Side-chain swaps in a nanobody against ribonuclease VapC

The starting design is a 122-residue nanobody (VHH) modelled against the bacterial ribonuclease VapC, where it sits across two helical stretches and the loop joining them. All structures and binding changes here are computed predictions, and none comes from an experiment.

Target sequence: MIAVDTNVLVRYLTNDDVEQARKAMTVLAGPDVILLPHTVLLELEWVLRAAYDLPPETIHRSLLQVLGLANVQIEKADDVAKALSWYESGMDFADALHLALATGVDRLLTFDQRFVKAAKAQGLPVQHIPIPSD

Starting nanobody: EVQLVESGGGLVQPGGSLRLSCAASGFNFIFASMSWVRQAPGKGLEWIGRIGYGGSTDYNPSLKSLVTISRDNSKNTLYLQMNSLRAEDTATYYCARHEYDSPGGLDDLEIWGQGTTVTVSS

Modelled complex:
């Protein structure tokens, strides 16, 4: 079992350095099981959005392509899939991933009104601080 | 290698019910969106419905009341439940995997199973 950092995935997805992209493809198609940490998945979305100016549809497809590889494993994969579906519907990826991985909670509290609005549209238990009375 | 293998077809009487299964391997099933498609003898392909990687379903309106698509990610298995079967439901039934982040439909199905035959007859 091995891990790769975010830059290996970026080269695989963007092919912006042909030599490094080819090496990344060789590793990702190799015999090793690859553990993908949630933190690397989170950083990958941010890099593609902020550094590569990719639109959300393209980023969403890219995340599914990496996660769909037969030898890639991620903890709580069913919860990550929920986060990706909320992201597809327009939720910020970090917000979606935090909410999806907060399993067993009654609600998530935040100061981020945009997060509250996006979660309400999906029927999800996110509330602004201070907590409203009933 | 990527594989989809349908099972559960056979002969069923009119008014009966049947559940088809599709076993997936060679890719991470959890993050895939899947469809069921059928083809009656001498006819074209008919899309039955889709289930997204997040579990949302979308059905052909003409079949919506007769079918249910579900998935069990722990078993890498897609299901099609069919009820109140009629002779016109006689077909080969296929499961297929969508291209990632595609809106659905027949043109977006990149990997297909071999199919399982359902015959509805007295």
């Amino acid at each position: 079992m091995i891990a790769v950092d975010t830059n290996v995935l970026v080269r695989y997805l963007t092919n912006d350095d042909v030599e490094q992209a080819r090496k990344a493809m060789t590793v990702l198609a190799g015999p090793d099981v690859i553990l993908l940490p949630h933190t690397v998945l989170l950083e990958l979305e941010w890099v593609l959005r902020a550094a590569y100016d990719l639109p959300p549809e393209t980023i969403h497809r890219s995340l599914l392509q990496v996660l769909g590889l037969a030898n890639v494993q991620i903890e709580k994969a069913d919860d990550v899939a929920k986060a990706l579906s909320w992201y597809e519907s327009g939720m910020d990826f970090a917000d979606a991933l935090h909410l999806a991985l907060a399993t067993g909670v009654d609600r998530l509290l935040t100061f981020d009104q945009r997060f509250v609005k996006a979660a309400k549209a999906q029927g999800l238990p996110v509330q602004h601080i201070p907590i409203p009375s009933d | 290698e990527v594989q989809l293998v349908e099972s559960g077809g056979g002969l069923v009487q009119p008014g009966g019910s049947l559940r088809l299964s599709c076993a997936a391997s060679g890719f991470n099933f959890i993050f895939a969106s899947m469809s069921w498609v059928r083809q009656a003898p001498g006819k074209g392909l008919e899309w039955i419905g889709r289930i997204g990687y997040g579990g949302s379903t979308d059905y052909n309106p003409s079949l919506k009341s007769l079918v249910t698509i579900s998935r069990d990610n722990s078993k890498n298995t897609l299901y099609l439940q069919m009820n109140s079967l009629r002779a016109e439901d006689t077909a080969t039934y296929y499961c297929a995997r969508h291209e990632y982040d595609s809106p659905g439909g027949l043109d977006d199905l990149e990997i297909w199973g071999q199919g399982t035959t359902v015959t509805v007859s007295s």

Residues are numbered sequentially along each chain, not by an antibody scheme. In CDR1, Phe31 lies in a hydrophobic patch formed by target Leu64, Leu67, Ile74, Ala77, Val80, Ala81 and Leu84. Binder Asn28 hydrogen-bonds to the target backbone at Leu67 and Gly68, and binder Ile30 rests on target Ala77. In CDR2, Tyr53 lies against target His60, Leu64, Ala81, Leu84 and Ser85, hydrogen-bonding to His60, Glu88 and the backbone of Leu84 and Ser85.

In CDR3, Tyr100 covers target Leu64, Gln65 and Gly68, while Asp101 hydrogen-bonds to target His60 and touches target Arg61. Framework Asn73 hydrogen-bonds to target Asp78. Each trial is built on and compared with the best design so far, called the parent, and all swaps are in the binder.

Trial 1 makes N28S, F31Y and Y53L, and the design is predicted to bind much more weakly. It has no reliable pose, so its contacts are unknown. Plausible costs are a hydroxyl pushed into the hydrophobic patch, a shorter reach toward the target backbone, and a leucine that cannot hydrogen-bond to target His60 or Glu88.

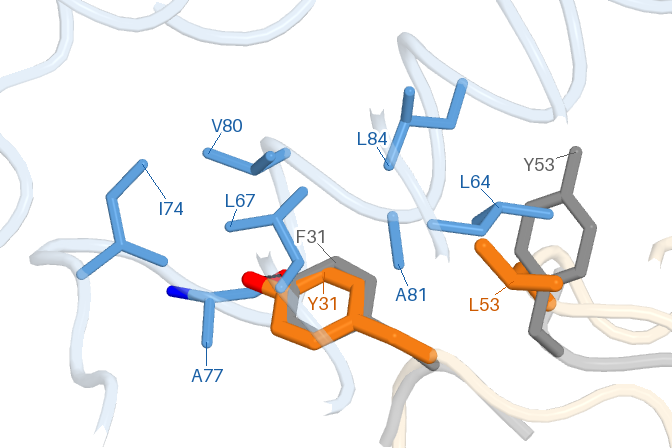
F31Y and Y53L, with old side chains gray, new ones orange, and target residues including Leu64, Ile74 and Leu84 blue. Only one of the repeated predictions is pictured each time, with dashes for its possible hydrogen bonds; some don't hold up in repeat predictions, and the text doesn't count them.

Trial 2 pairs Y53G with Y100W, and predicted binding is far weaker. Again the placement is uncertain. Glycine removes the whole ring that lay across the target helices, a likely cost, though the bulkier tryptophan in CDR3 may contribute.

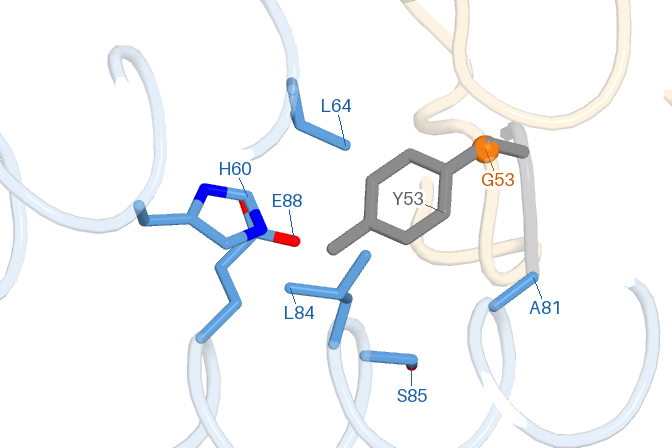
Y53G beside target His60, Leu64, Leu84 and Glu88.

With G26T and F27G, trial 3 is predicted to bind much more weakly. The old residues only graze the target around Ala70, and the new ones make no lasting contact. Nearby, binder Asn28 trades its hydrogen bonds with target Leu67 and Gly68 for one to the Leu69 backbone, and binder Asn73 loses target Asp78. Moving a glycine and removing a ring may reshape CDR1.

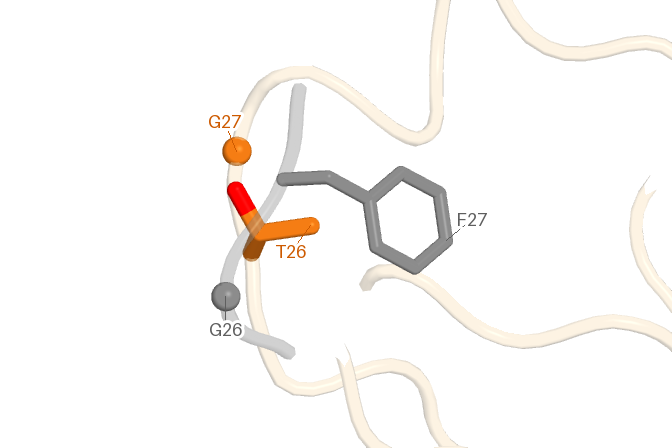
G26T and F27G, with the old binder laid onto the new pose and no target residue near enough to draw.

Trial 4 introduces I30R and G54S and is predicted to bind more tightly, so it becomes the parent. Where isoleucine touched target Ala77, Arg30 forms a salt bridge with target Asp78, and Ser54 in CDR2 brushes target Ser85. Binder Asn73 and Asp101 lose their hydrogen bonds to the target. The charge pair is the most visible addition, but its share of the gain cannot be separated from the serine's.

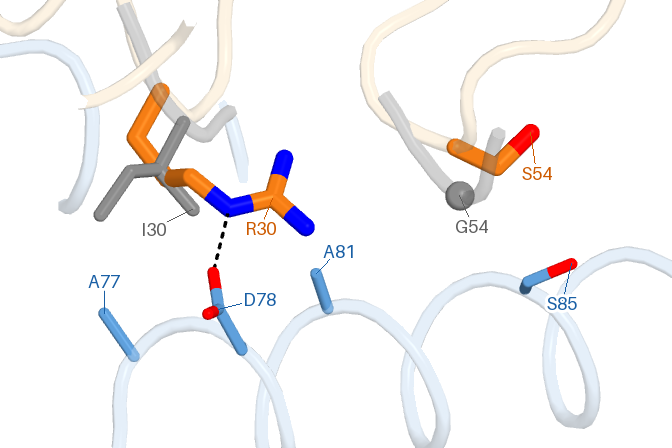
I30R and G54S with target Ala77, Asp78, Ala81 and Ser85.

Trial 5, carrying R30Y and S102F, is predicted to bind much more weakly than this new parent. Tyr30 lies on target Ala77 and Asp78 without a salt bridge, and Phe102 in CDR3 meets target Arg61. Binder Asn28 loses its backbone hydrogen bond to target Gly68, suggesting that the added rings disturb the seating of CDR1.

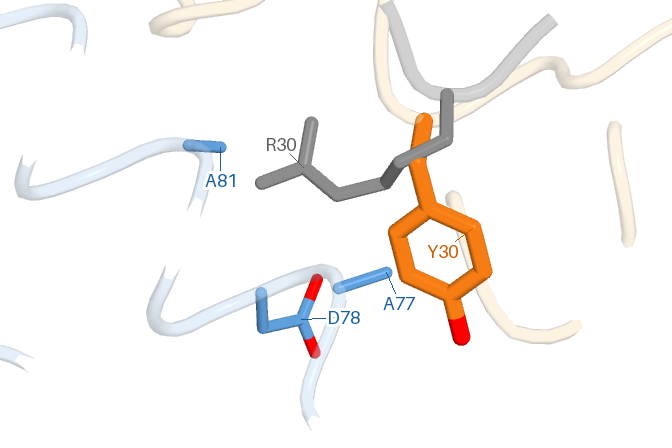
R30Y near target Ala77, Asp78 and Ala81.

In trial 6, G26R and R30K make predicted binding much weaker. Lys30 keeps the salt bridge to target Asp78 and touches Ala77, while Arg26 skims target Ala70 as glycine did. The contacts do not explain the drop, though the loop may depend on glycine's backbone freedom at position 26.

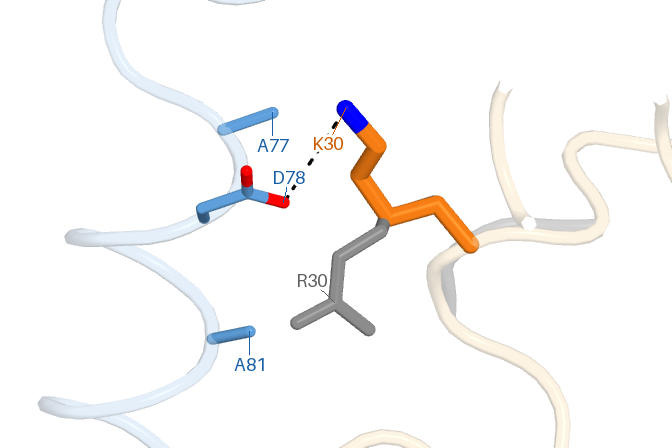
R30K near target Ala77, Asp78 and Ala81.

Trial 7 combines N28H, D101G and D107E, and is predicted to bind more tightly. All three swaps carry forward. His28 keeps asparagine's hydrogen bonds and adds one to the backbone of target Val72, and binder Tyr100 settles back onto target Gly68. Gly101 makes only glancing contact, and Glu107 makes no steady contact. Removing Asp101 may ease repulsion from target Glu88 or let CDR3 relax, but no single swap can be credited.

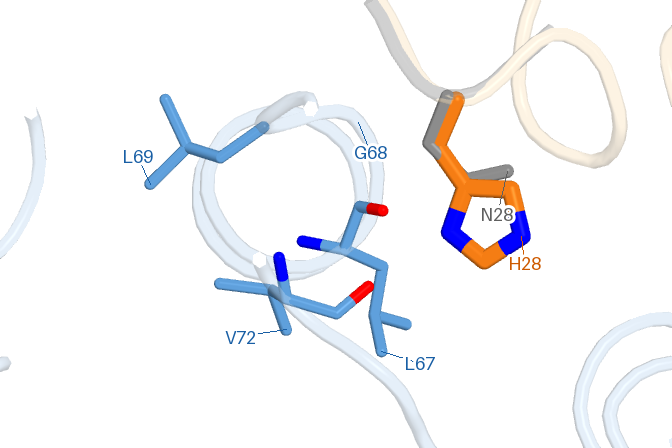
N28H against target Leu67, Gly68, Leu69 and Val72.

Trial 8 makes H28N and R30H and is predicted to bind about as tightly as the parent, which stays. Asn28 now makes the same contacts as histidine, including the bond to target Val72, so that bond does not require histidine. His30 touches target Ala77 and replaces the salt bridge to Asp78 with a hydrogen bond.

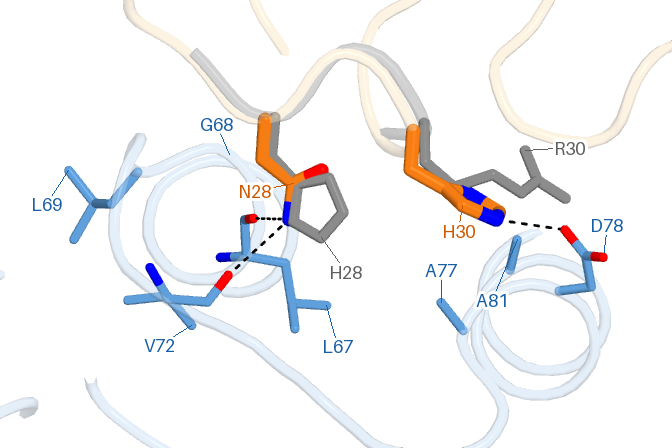
H28N and R30H with target Leu67, Gly68, Val72 and Asp78.

Trial 9 brings in H28Y and G101E, and the result is predicted to bind far more weakly. Tyr28 spreads along the target loop and bonds to the backbone of Ile74, but gives up the hydrogen bonds to target Leu67, Gly68 and Val72. Glu101 hardly reaches the target, and binder Tyr100 lifts off target Leu64 and Gly68. The larger ring may displace the binder, or the restored negative charge may unsettle CDR3.

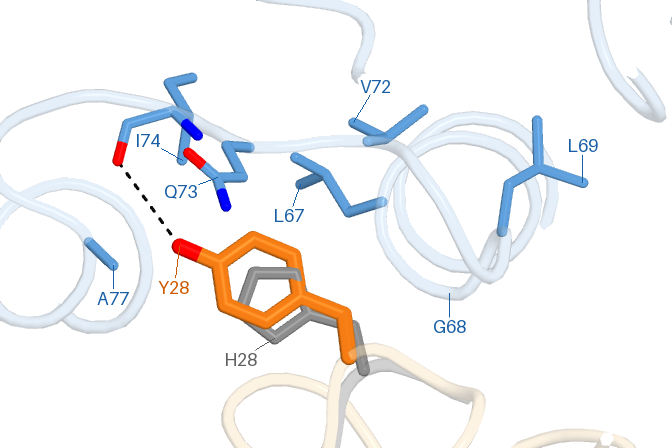
H28Y along target Leu67, Gly68, Val72, Gln73 and Ile74.

With H28N and R30A, trial 10 leaves predicted binding essentially unchanged, and the parent is kept. Asn28 again matches histidine's contacts. Ala30 loses the salt bridge, while binder Asn73 regains its hydrogen bond to target Asp78. The salt bridge therefore looks dispensable, perhaps because the aspartate finds another partner.

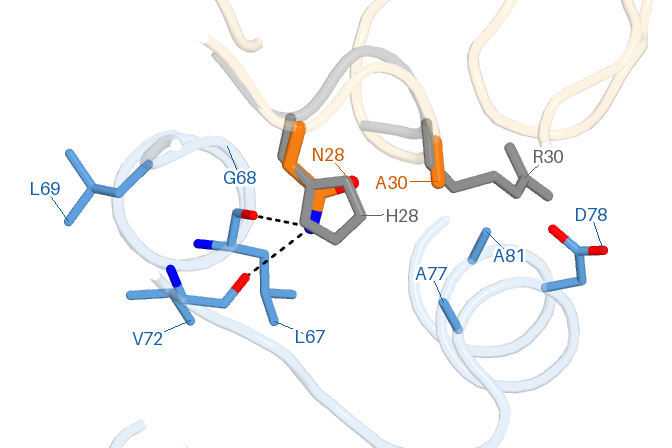
H28N and R30A with target Leu67, Val72, Ala77 and Asp78.

Trial 11 makes Y53F and Y100R, and is predicted to bind much more weakly. No dependable pose emerges. Phenylalanine lacks the hydroxyl for bonding to target His60 and Glu88, and arginine puts a charge where a ring covered target Leu64. Either could be responsible.

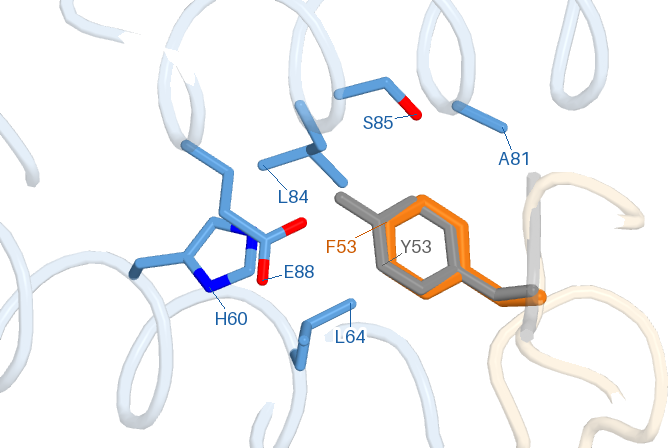
Y53F beside target His60, Leu84, Ser85 and Glu88.

Trial 12 makes G52S and H98Y, is predicted to bind more tightly, and becomes the parent. Neither position holds a steady contact with the target before or after, so the contacts offer no explanation. The swaps lie close in sequence to binder Tyr53 and Tyr100 and may support the loops that present them.

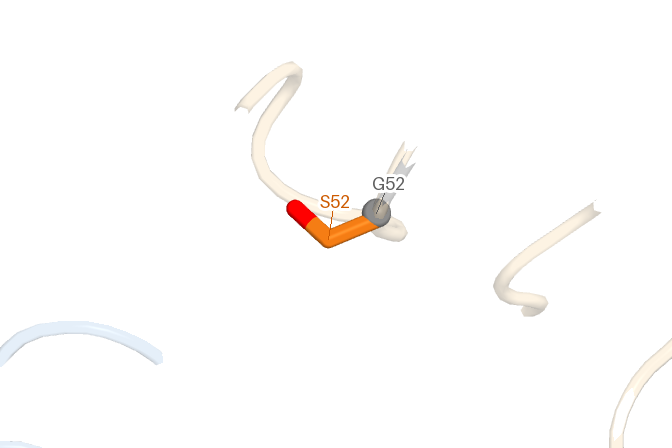
G52S, with no target residue near enough to draw.

In trial 13, Y53R and G101S give a design predicted to bind far more weakly. Its position on the target is unresolved. Although target Glu88 offers an opposite charge, arginine is probably a poor substitute for a ring lying on target Leu64 and Leu84. The serine's effect is unknown.

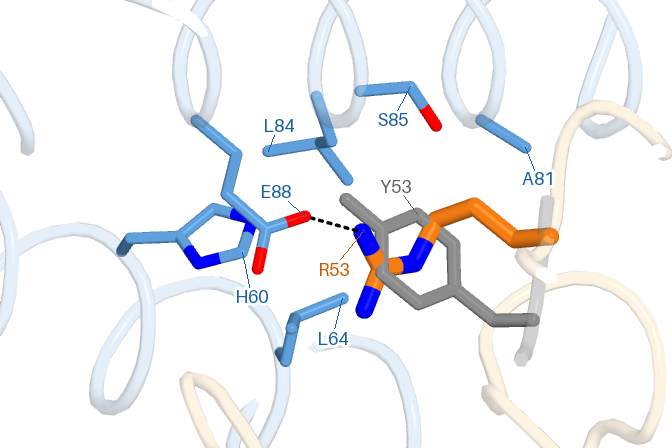
Y53R beside target His60, Leu64, Leu84 and Glu88.

Trial 14 pairs Y53F with Y100L, and predicted binding weakens sharply. Phe53 keeps tyrosine's packing but loses all its hydrogen bonds, which suggests that the hydroxyl matters. However, Leu100 also leaves target Leu64 and picks up Leu69, and binder His28 shifts a hydrogen bond from target Leu67 to Leu69, so the cost may be shared.

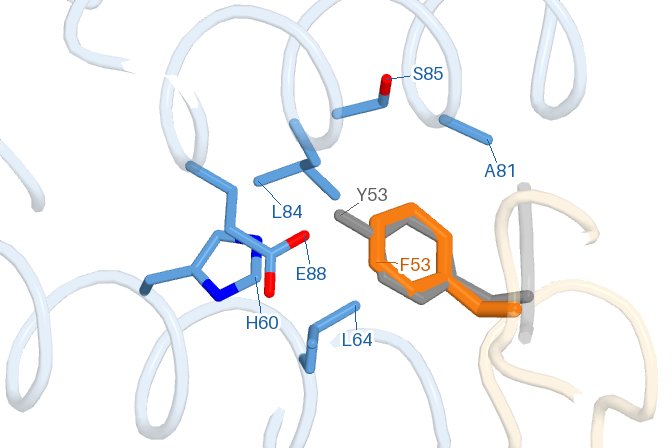
Y53F among target His60, Leu64, Ala81, Leu84, Ser85 and Glu88.

Trial 15, with F31W and Y100H, is predicted to bind much more weakly. Trp31 stays on the hydrophobic patch but loses target Leu64 and Ile74, as if too large to seat fully. His100 retains only target Gln65, and binder His28 loses its backbone bond with target Gly68. Neither new ring covers target Leu64.

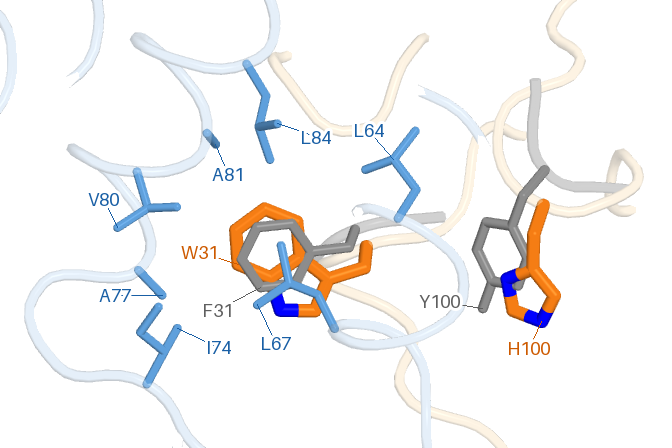
F31W and Y100H with target Leu64, Leu67, Ile74 and Leu84.

Trial 16 introduces Y53M and Y100W, and the design is predicted to bind far more weakly. Met53 touches only target Leu64 and Leu84 and makes no hydrogen bonds to the target. Trp100 covers the same residues as tyrosine, so the methionine is the likelier cause.

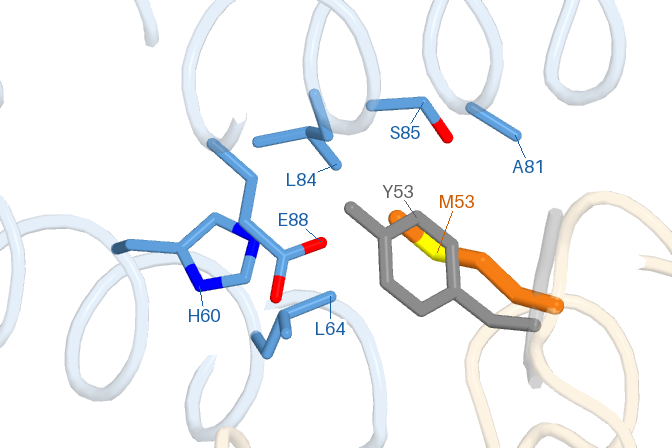
Y53M beside target His60, Leu64, Leu84 and Glu88.

Trial 17 combines F27Y, R30K and Y100W, and is predicted to bind more weakly. Tyr27 remains at the fringe, Lys30 keeps the salt bridge to target Asp78, and Trp100 preserves tyrosine's packing, leaving the loss unexplained. The drop is smaller than in trial 16, which shares Y100W, consistent with Y53M being costly there.

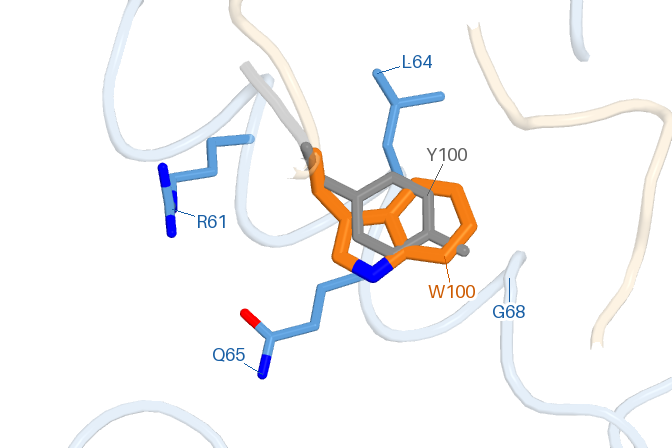
Y100W over target Arg61, Leu64, Gln65 and Gly68.

In trial 18, F27M and R30K weaken predicted binding. Lys30 still pairs with target Asp78, but Met27 loses phenylalanine's light touch on the target loop. Binder His28 exchanges its bonds to target Leu67 and Gly68 for one to Leu69, and binder Tyr100 leaves target Leu64. The shift resembles trial 3, hinting that a ring at position 27 helps hold CDR1 in register.

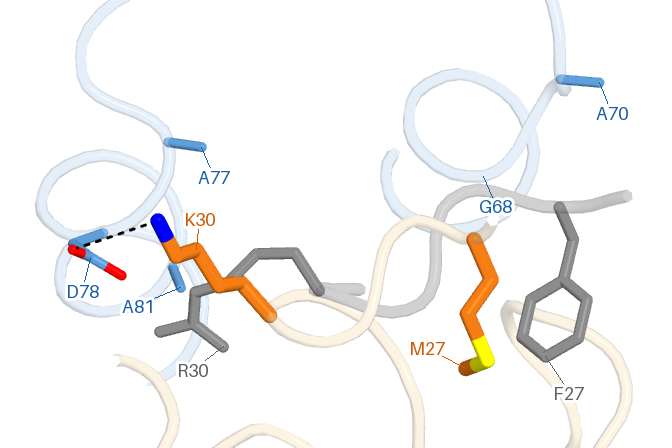
R30K and F27M with target Gly68, Ala70, Ala77 and Asp78.

The best design is that of trial 12, carrying N28H, I30R, G52S, G54S, H98Y, D101G and D107E. It is predicted to bind much more tightly than the start, and its interface is modelled with confidence.

Final nanobody: EVQLVESGGGLVQPGGSLRLSCAASGFHFRFASMSWVRQAPGKGLEWIGRISYSGSTDYNPSLKSLVTISRDNSKNTLYLQMNSLRAEDTATYYCARYEYGSPGGLEDLEIWGQGTTVTVSS

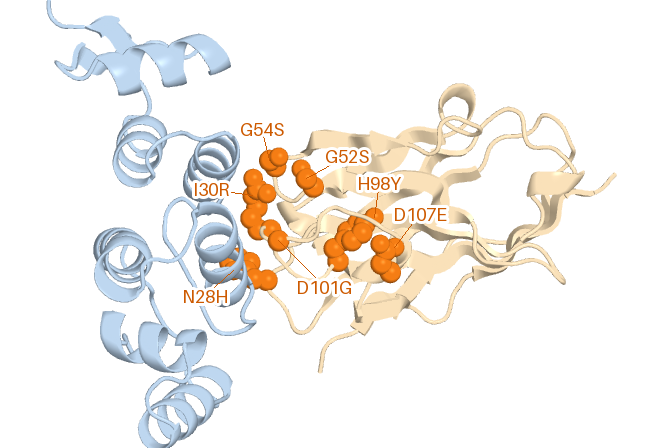
The final complex, with the target pale blue, the binder pale orange, and side chains that differ from the start as orange spheres.

Against this face of VapC, the predictions favor aromatic side chains gathered around target Leu64. Binder Phe31 fills the hydrophobic patch, Tyr53 combines packing with hydrogen bonds to target His60 and Glu88, and Tyr100 covers target Leu64, Gln65 and Gly68. Every design that alters one of them is predicted to bind more weakly, although none changes just one residue. Binder position 28 suits histidine or asparagine, compact polar side chains that bond to the target backbone. Position 30 is more permissive: arginine pairs with target Asp78, but histidine and alanine fare similarly alongside Asn28.

The predictions also favor keeping binder Gly26 and Phe27, and retaining Ser52, Ser54, Tyr98, Gly101 and Glu107, which arrive in grouped swaps and make little or no contact. They argue against larger rings at positions 28 and 31, against replacing either interface tyrosine, and against swaps that pull CDR1 off the target backbone at Leu67 and Gly68.